Engineer: A glutamate on a loop just past the first strand marks this site on molybdenum cofactor biosynthesis protein MoaE, from Candidatus Methanollivieraceae.

The target is: MTKITEEDFSIDEIVKKAKRRDIGAFVIYSGVVRDDRTKELDIGPADETAVEKLNEIREEAVKKFDIKSLDVVHRVGNLSVGENILLVVCGAAHRRDAFDACKFVIDEIKKKTPIHMEEIQEDAK

The starting nanobody is: EVQLLESGGGLVQPGGSLRLSCAASGRTSRLFLMGWFRQAPGKGREFVATIGVLGGTPYYGDSVKGRFTISRDNSKNTAYLQMNSLRAEDTAVYYCAASHSYSDDKPSEESYSYWGQGTQVTVSS

Backbone model:
Amino acid sequence: MTKITEEDFSIDEIVKKAKRRDIGAFVIYSGVVRDDRTKELDIGPADETAVEKLNEIREEAVKKFDIKSLDVVHRVGNLSVGENILLVVCGAAHRRDAFDACKFVIDEIKKKTPIHMEEIQEDAK
Amino acid sequence: EVQLLESGGGLVQPGGSLRLSCAASGRTSRLFLMGWFRQAPGKGREFVATIGVLGGTPYYGDSVKGRFTISRDNSKNTAYLQMNSLRAEDTAVYYCAASHSYSDDKPSEESYSYWGQGTQVTVSS
């Protein structure tokens, strides 16, 4: 599943929906806004091809790795420290495939930047 | 804080065509999904079509596949519904809907936060 949303999301609910009898391992990446002199992040607007770019990354991962499920949820809007930005949930029969696929997806998202972000710094009023 | 304004409804003969428009105003930079529903007299609201503002494949209800085409113009914050080969059973009030969330799952009415007031389409001899 690919989701792009202004709303916060539940990691637990997404993982519960992804469970299948043929999945023995999940690898979950949770990206959040960290405190690095950043007051908030302005994430988006995503460009008109954001869904296509994310879907190409997911399709390539499914092609390259033996995974059973792959969910990507990307948040947009003005996000404060500690808020969720990106969730990647990789389900596979075995943990190595889930780890390898999850790393690949995260690396491709950072490289291709389907959704841009801009830091709003402290004292920058 | 998003307003949706439908237009293009009217009276048309069977086999005819109409093009509906839905113009969004207000906080449109984070609208990621737009769609159409319809409600005939005495019936529940039926899903017609949806399109991702950030890309993705359009989705159609079974009763309109092959006859209706949804499209978008992001420079105008507008979605269009091209309705061809109209039938009497297409007579309904057509509602535009929009969301701050995109998902590639099949949308339900609960997927949309904003609704237009509707435009009447009547297909009659």

Analyst: That is target E6, which meets binder R27, R30 and H100, numbering each chain sequentially rather than by antibody convention. The binder's CDR3 pairs with the first strand, while CDR2 lies near target A46 and E48. All structures and outcomes here are computed, not measured.

Engineer: Is L54→Q/G55→K/H100→K good or bad for binding?

Analyst: Bad, by prediction. In CDR2, Q54 trades leucine's packing against target I4 and A46 for D47, and K55 hydrogen-bonds to target E48 and T49. K100 gains a salt bridge to target E6, but binder R27 loses its own, and framework N74 loses its bond to target E48. The new polar contacts apparently cannot repay those losses.

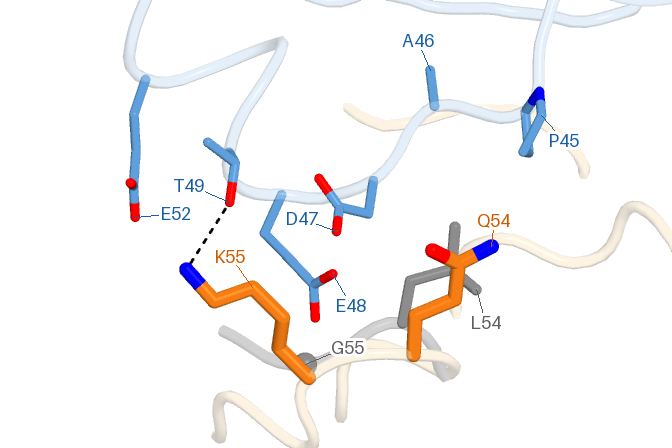
L54→Q/G55→K near target A46 to T49, with the old binder overlaid on the new pose, old side chains gray, new ones orange and target residues blue. Only one of the repeated predictions is pictured each time, with dashes for its possible hydrogen bonds; the discussion ignores those that don't recur across predictions.

Engineer: Gain, loss or no change from L54→M alone?

Analyst: A predicted loss. Methionine also leaves target I4 and A46 for D47, and binder N74 again lets go of target E48. Being hydrophobic seems insufficient here, so shape may matter.

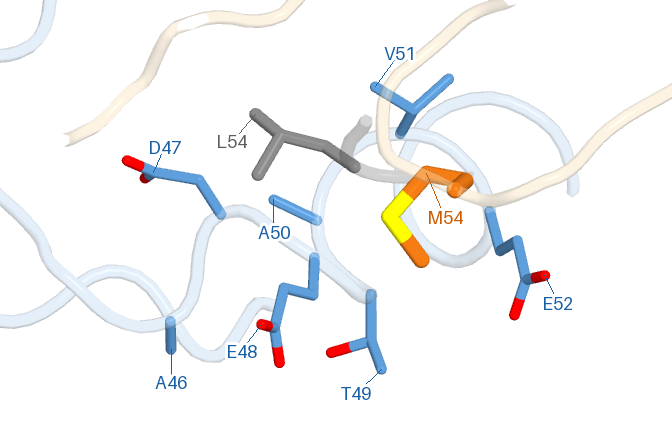
L54→M beside target A46, D47 and E48.

Engineer: Does R30→M/S101→Y gain or lose affinity against the baseline, still our starting design?

Analyst: It loses a great deal of predicted affinity, and no reliable pose emerges. Methionine cannot replace R30's salt bridges to target E6 and D42, and tyrosine may be too large where S101 hydrogen-bonds to target T5. Either could be responsible.

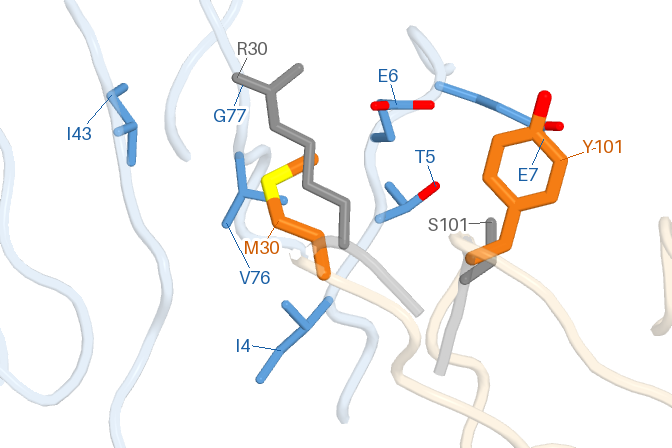
R30→M/S101→Y overlaid on the earlier pose, near target T5, E6 and G77.

Engineer: How does S29→K/L54→I fare?

Analyst: Better, as modelled, and it becomes the baseline. I54 keeps contact with target I4 and exchanges A46 for V51, plausibly a good hydrophobic fit for its branched side chain. In CDR1, K29 only grazes target E6, where serine has no lasting contact, though its charge could help too.

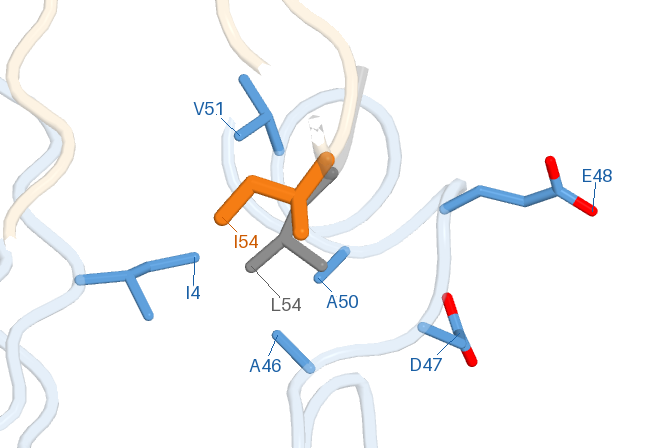
L54→I among target I4, A46 and V51.

Engineer: Good or bad for binding: R30→D/H100→I/D104→L?

Analyst: Very bad in the prediction, with no dependable placement. D30 would bring negative charge toward target E6, which H100 also rests against. Leucine cannot keep the salt bridge from binder D104 to target R58. The separate costs are unknown.

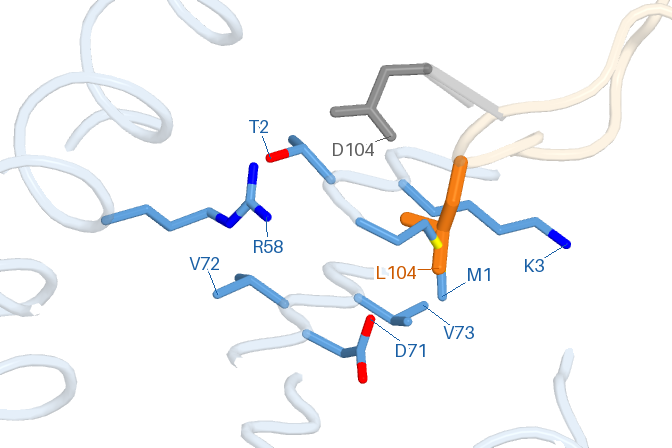
D104→L overlaid on the earlier pose, near target M1, T2 and R58.

Engineer: Is K29→L/S103→T/D105→N a gain, a loss or neither?

Analyst: A large computed loss, leaving the pose uncertain. In the baseline, CDR3's S103 lies against target K3, while binder K29 and D105 only skim the surface. Those modest contacts don't explain such a drop.

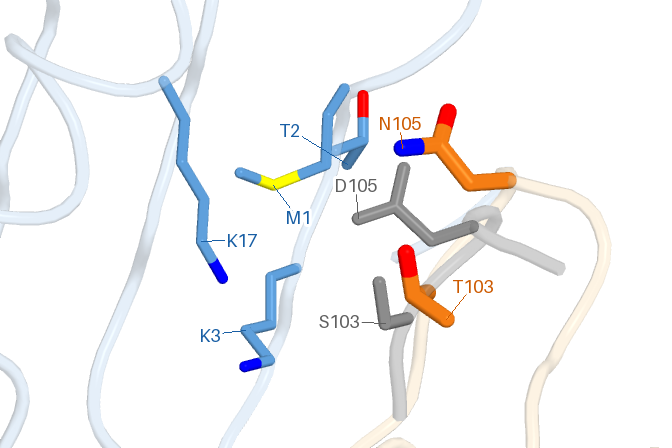
S103→T/D105→N beside target M1, K3 and K17.

Engineer: Does H100→R gain or lose affinity?

Analyst: Predicted affinity falls sharply, and the mutant cannot be placed with confidence. H100, in CDR3, sits against target E6 and bonds to it backbone to backbone. Arginine offers a complementary charge, but may fit poorly where binder R27 and R30 already engage that glutamate.

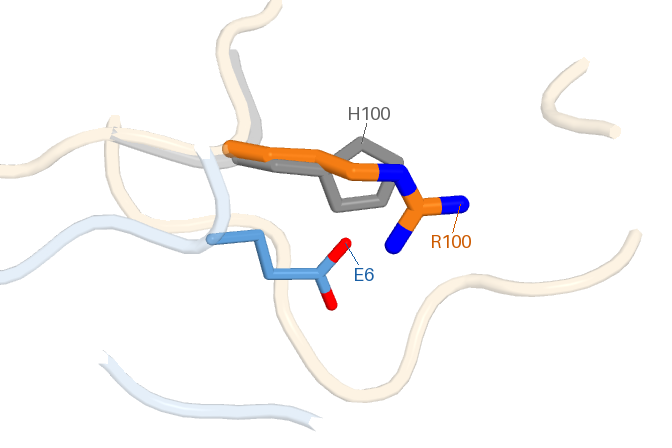
H100→R next to target E6.

Engineer: Briefly, how does R30→E/F32→V/G55→Q compare with the baseline?

Analyst: It is expected to fare far worse, and its pose is unresolved. E30 reverses the charge facing target E6, valine shrinks the side chain covering target I4 and V76, and glutamine adds bulk near the target's E48 helix. Any of these might contribute.

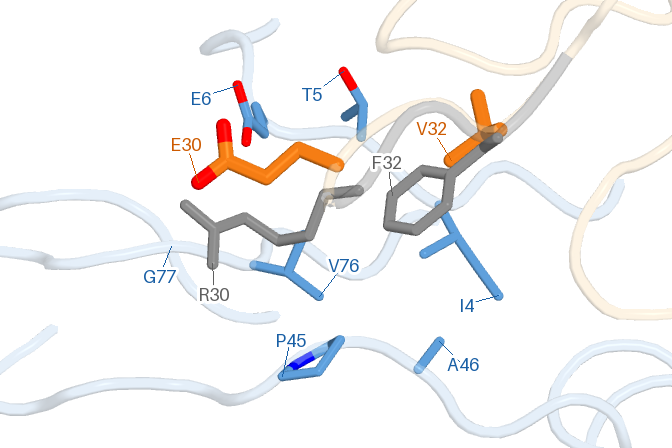
R30→E/F32→V overlaid on the earlier pose, near target I4, E6 and V76.

Engineer: Is V53→I/G56→K/D105→E good or bad?

Analyst: Good for predicted binding, so all three carry forward. Unlike valine, I53 engages the target, lying against D47 with a backbone hydrogen bond to E48. K56 forms a salt bridge with target E52, which glycine only brushes, and E105 settles against target M1. Binder I54 also moves from target I4 and V51 to D47 and E48. CDR2's closer hold on this acidic stretch may explain the gain, but no mutation is isolated.

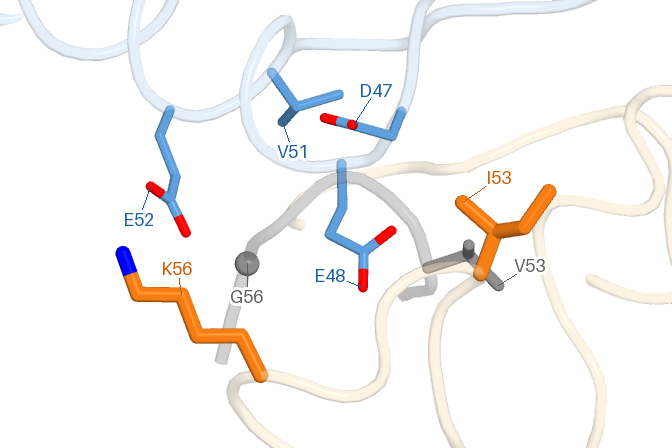
V53→I/G56→K beside target D47, E48 and E52.

Engineer: Gain, loss or no change from R27→F/R30→D?

Analyst: A heavy predicted loss. These CDR1 positions surrender their salt bridges to target E6. F27 finds no stable partner, and D30, despite a backbone hydrogen bond, puts like charge beside the glutamate. New contacts from binder K29 to that residue apparently fail to compensate.

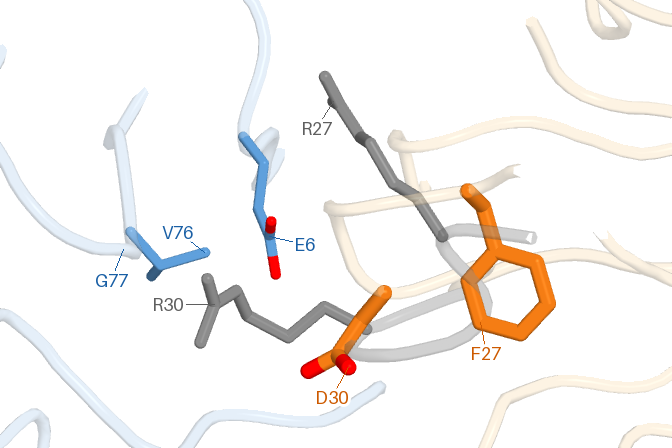
R27→F/R30→D near target E6, V76 and G77.

Engineer: Does R30→G alone gain or lose affinity?

Analyst: It loses much of its modelled affinity. The salt bridge to target E6 and the packing against V76 vanish, and the pose shifts, pulling binder F32 off target V76 and binder I53 off target D47. Since glycine adds no repelling charge, the arginine itself appears to anchor the binder.

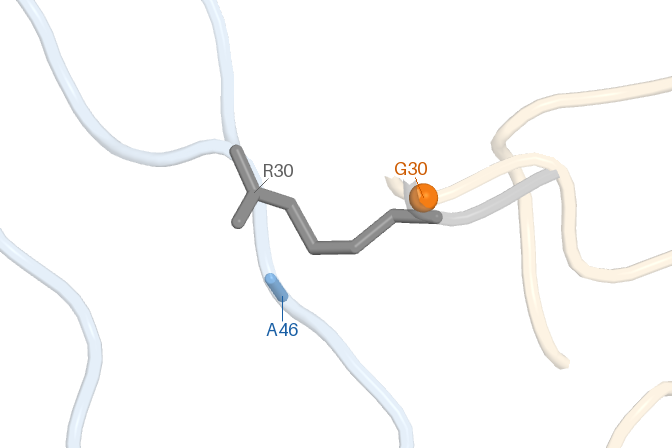
R30→G near target A46, with the old binder overlaid on the new pose.

Engineer: How does the F32→Y/G52→L mutant fare?

Analyst: Far worse, by prediction. Y32, in CDR1, hydrogen-bonds to the backbone of target A46 but gives up I4 and D47. L52 makes no lasting contact, and its CDR2 neighbours I53 and I54 lose their backbone bonds to target E48. The hydroxyl or the leucine's bulk may displace that loop.

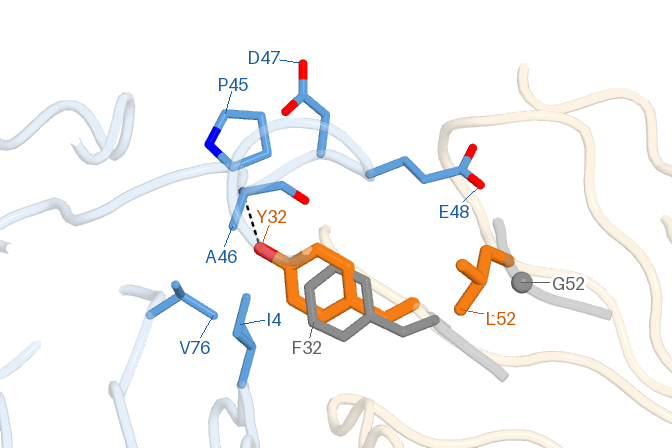
F32→Y/G52→L with target I4, A46, E48 and V76.

Engineer: Good or bad for binding: I54→T?

Analyst: Good, as computed, making this the baseline. Threonine keeps isoleucine's packing against target D47 and E48 and its backbone bond, and adds a hydrogen bond to E48. Binder T57 now bonds to E48 as binder G55 lets go, and binder R30 gains a salt bridge to target D42. A small, branched, polar side chain seems to suit these acidic neighbours.

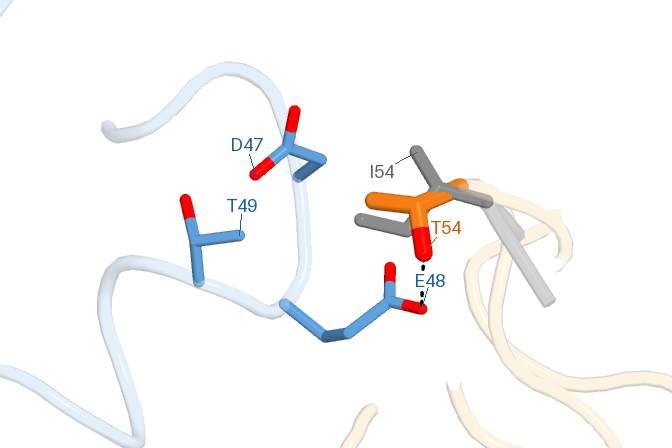
I54→T beside target D47, E48 and T49.

Engineer: Does G55→E/Y102→F/S103→V bring a gain, a loss or no change?

Analyst: A large predicted loss. F102 preserves tyrosine's contacts with target I4, E48 and V51. V103 lacks serine's hydrogen bond to the backbone of target T2, and binder D104 comes off target M1. E55 has no stable contact and adds negative charge near an acidic helix. The lost bond or repulsion could matter, though F102 isn't cleared.

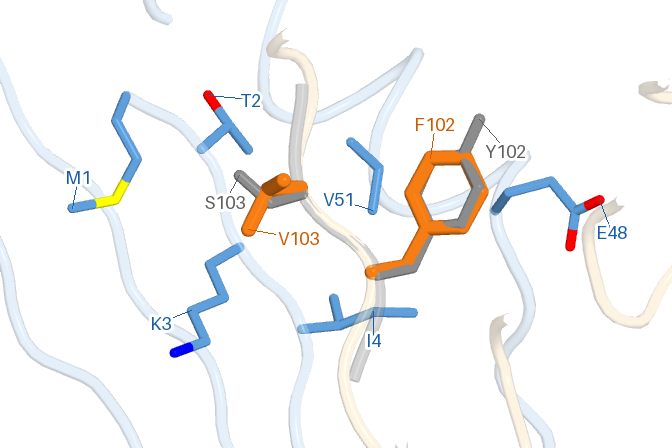
Y102→F/S103→V with target T2, K3, I4 and V51.

Engineer: Does I53→L/Y102→R gain or lose affinity?

Analyst: Its expected affinity drops steeply. R102 gains a salt bridge to target E48 and keeps the backbone bond to I4, but no longer packs against I4. L53 loses its packing against target D47, and binder R30 its bridge to target D42. A new charge pair seems a poor trade for that fit.

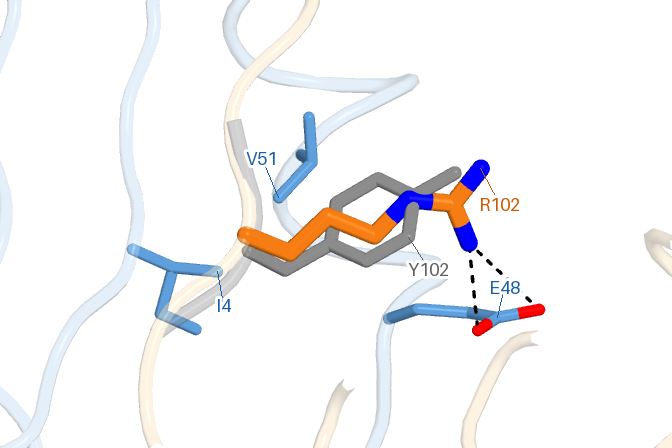
Y102→R among target I4, E48 and V51.

Engineer: Which design comes out best overall?

Analyst: The one carrying S29→K/V53→I/L54→T/G56→K/D105→E. It is predicted to bind far better than the start, with a confidently modelled interface.

Its sequence is: EVQLLESGGGLVQPGGSLRLSCAASGRTKRLFLMGWFRQAPGKGREFVATIGITGKTPYYGDSVKGRFTISRDNSKNTAYLQMNSLRAEDTAVYYCAASHSYSDEKPSEESYSYWGQGTQVTVSS

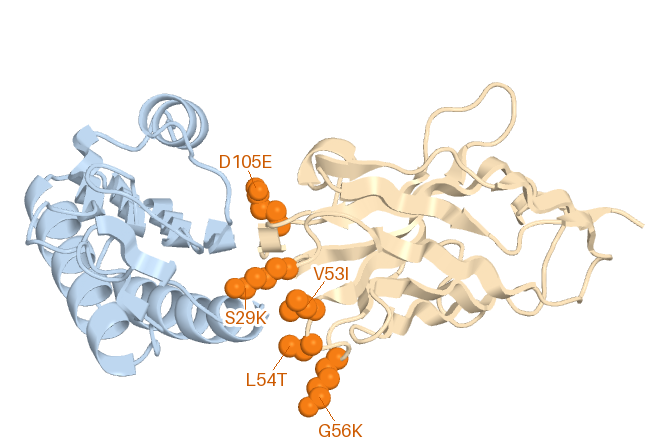
The final complex, with the target pale blue, the binder pale orange and side chains that differ from the start as orange spheres.

Engineer: What does this target want from a binder?

Analyst: The predictions favor arginine at binder position 30, pairing with target E6 and D42, and histidine over arginine at 100. Single mutations support both. The best design also keeps R27 beside target E6 and F32 against target I4 and V76, though those change only in combinations.

Along the target's first strand, they favor CDR3 backbone pairing, with serines at 101 and 103 for hydrogen bonds, an aromatic ring at 102 against target I4 and V51, and aspartate at 104 facing target R58. That evidence also comes from combined mutations.

In CDR2, they favor isoleucine at 53 and threonine at 54, holding target D47 and E48. Binder K29, K56 and E105 accompany gains without individual proof, and K56's salt bridge is not among the final contacts. The predictions argue against acid or glycine at 30, long flexible side chains at 54, and giving up close packing for an extra salt bridge.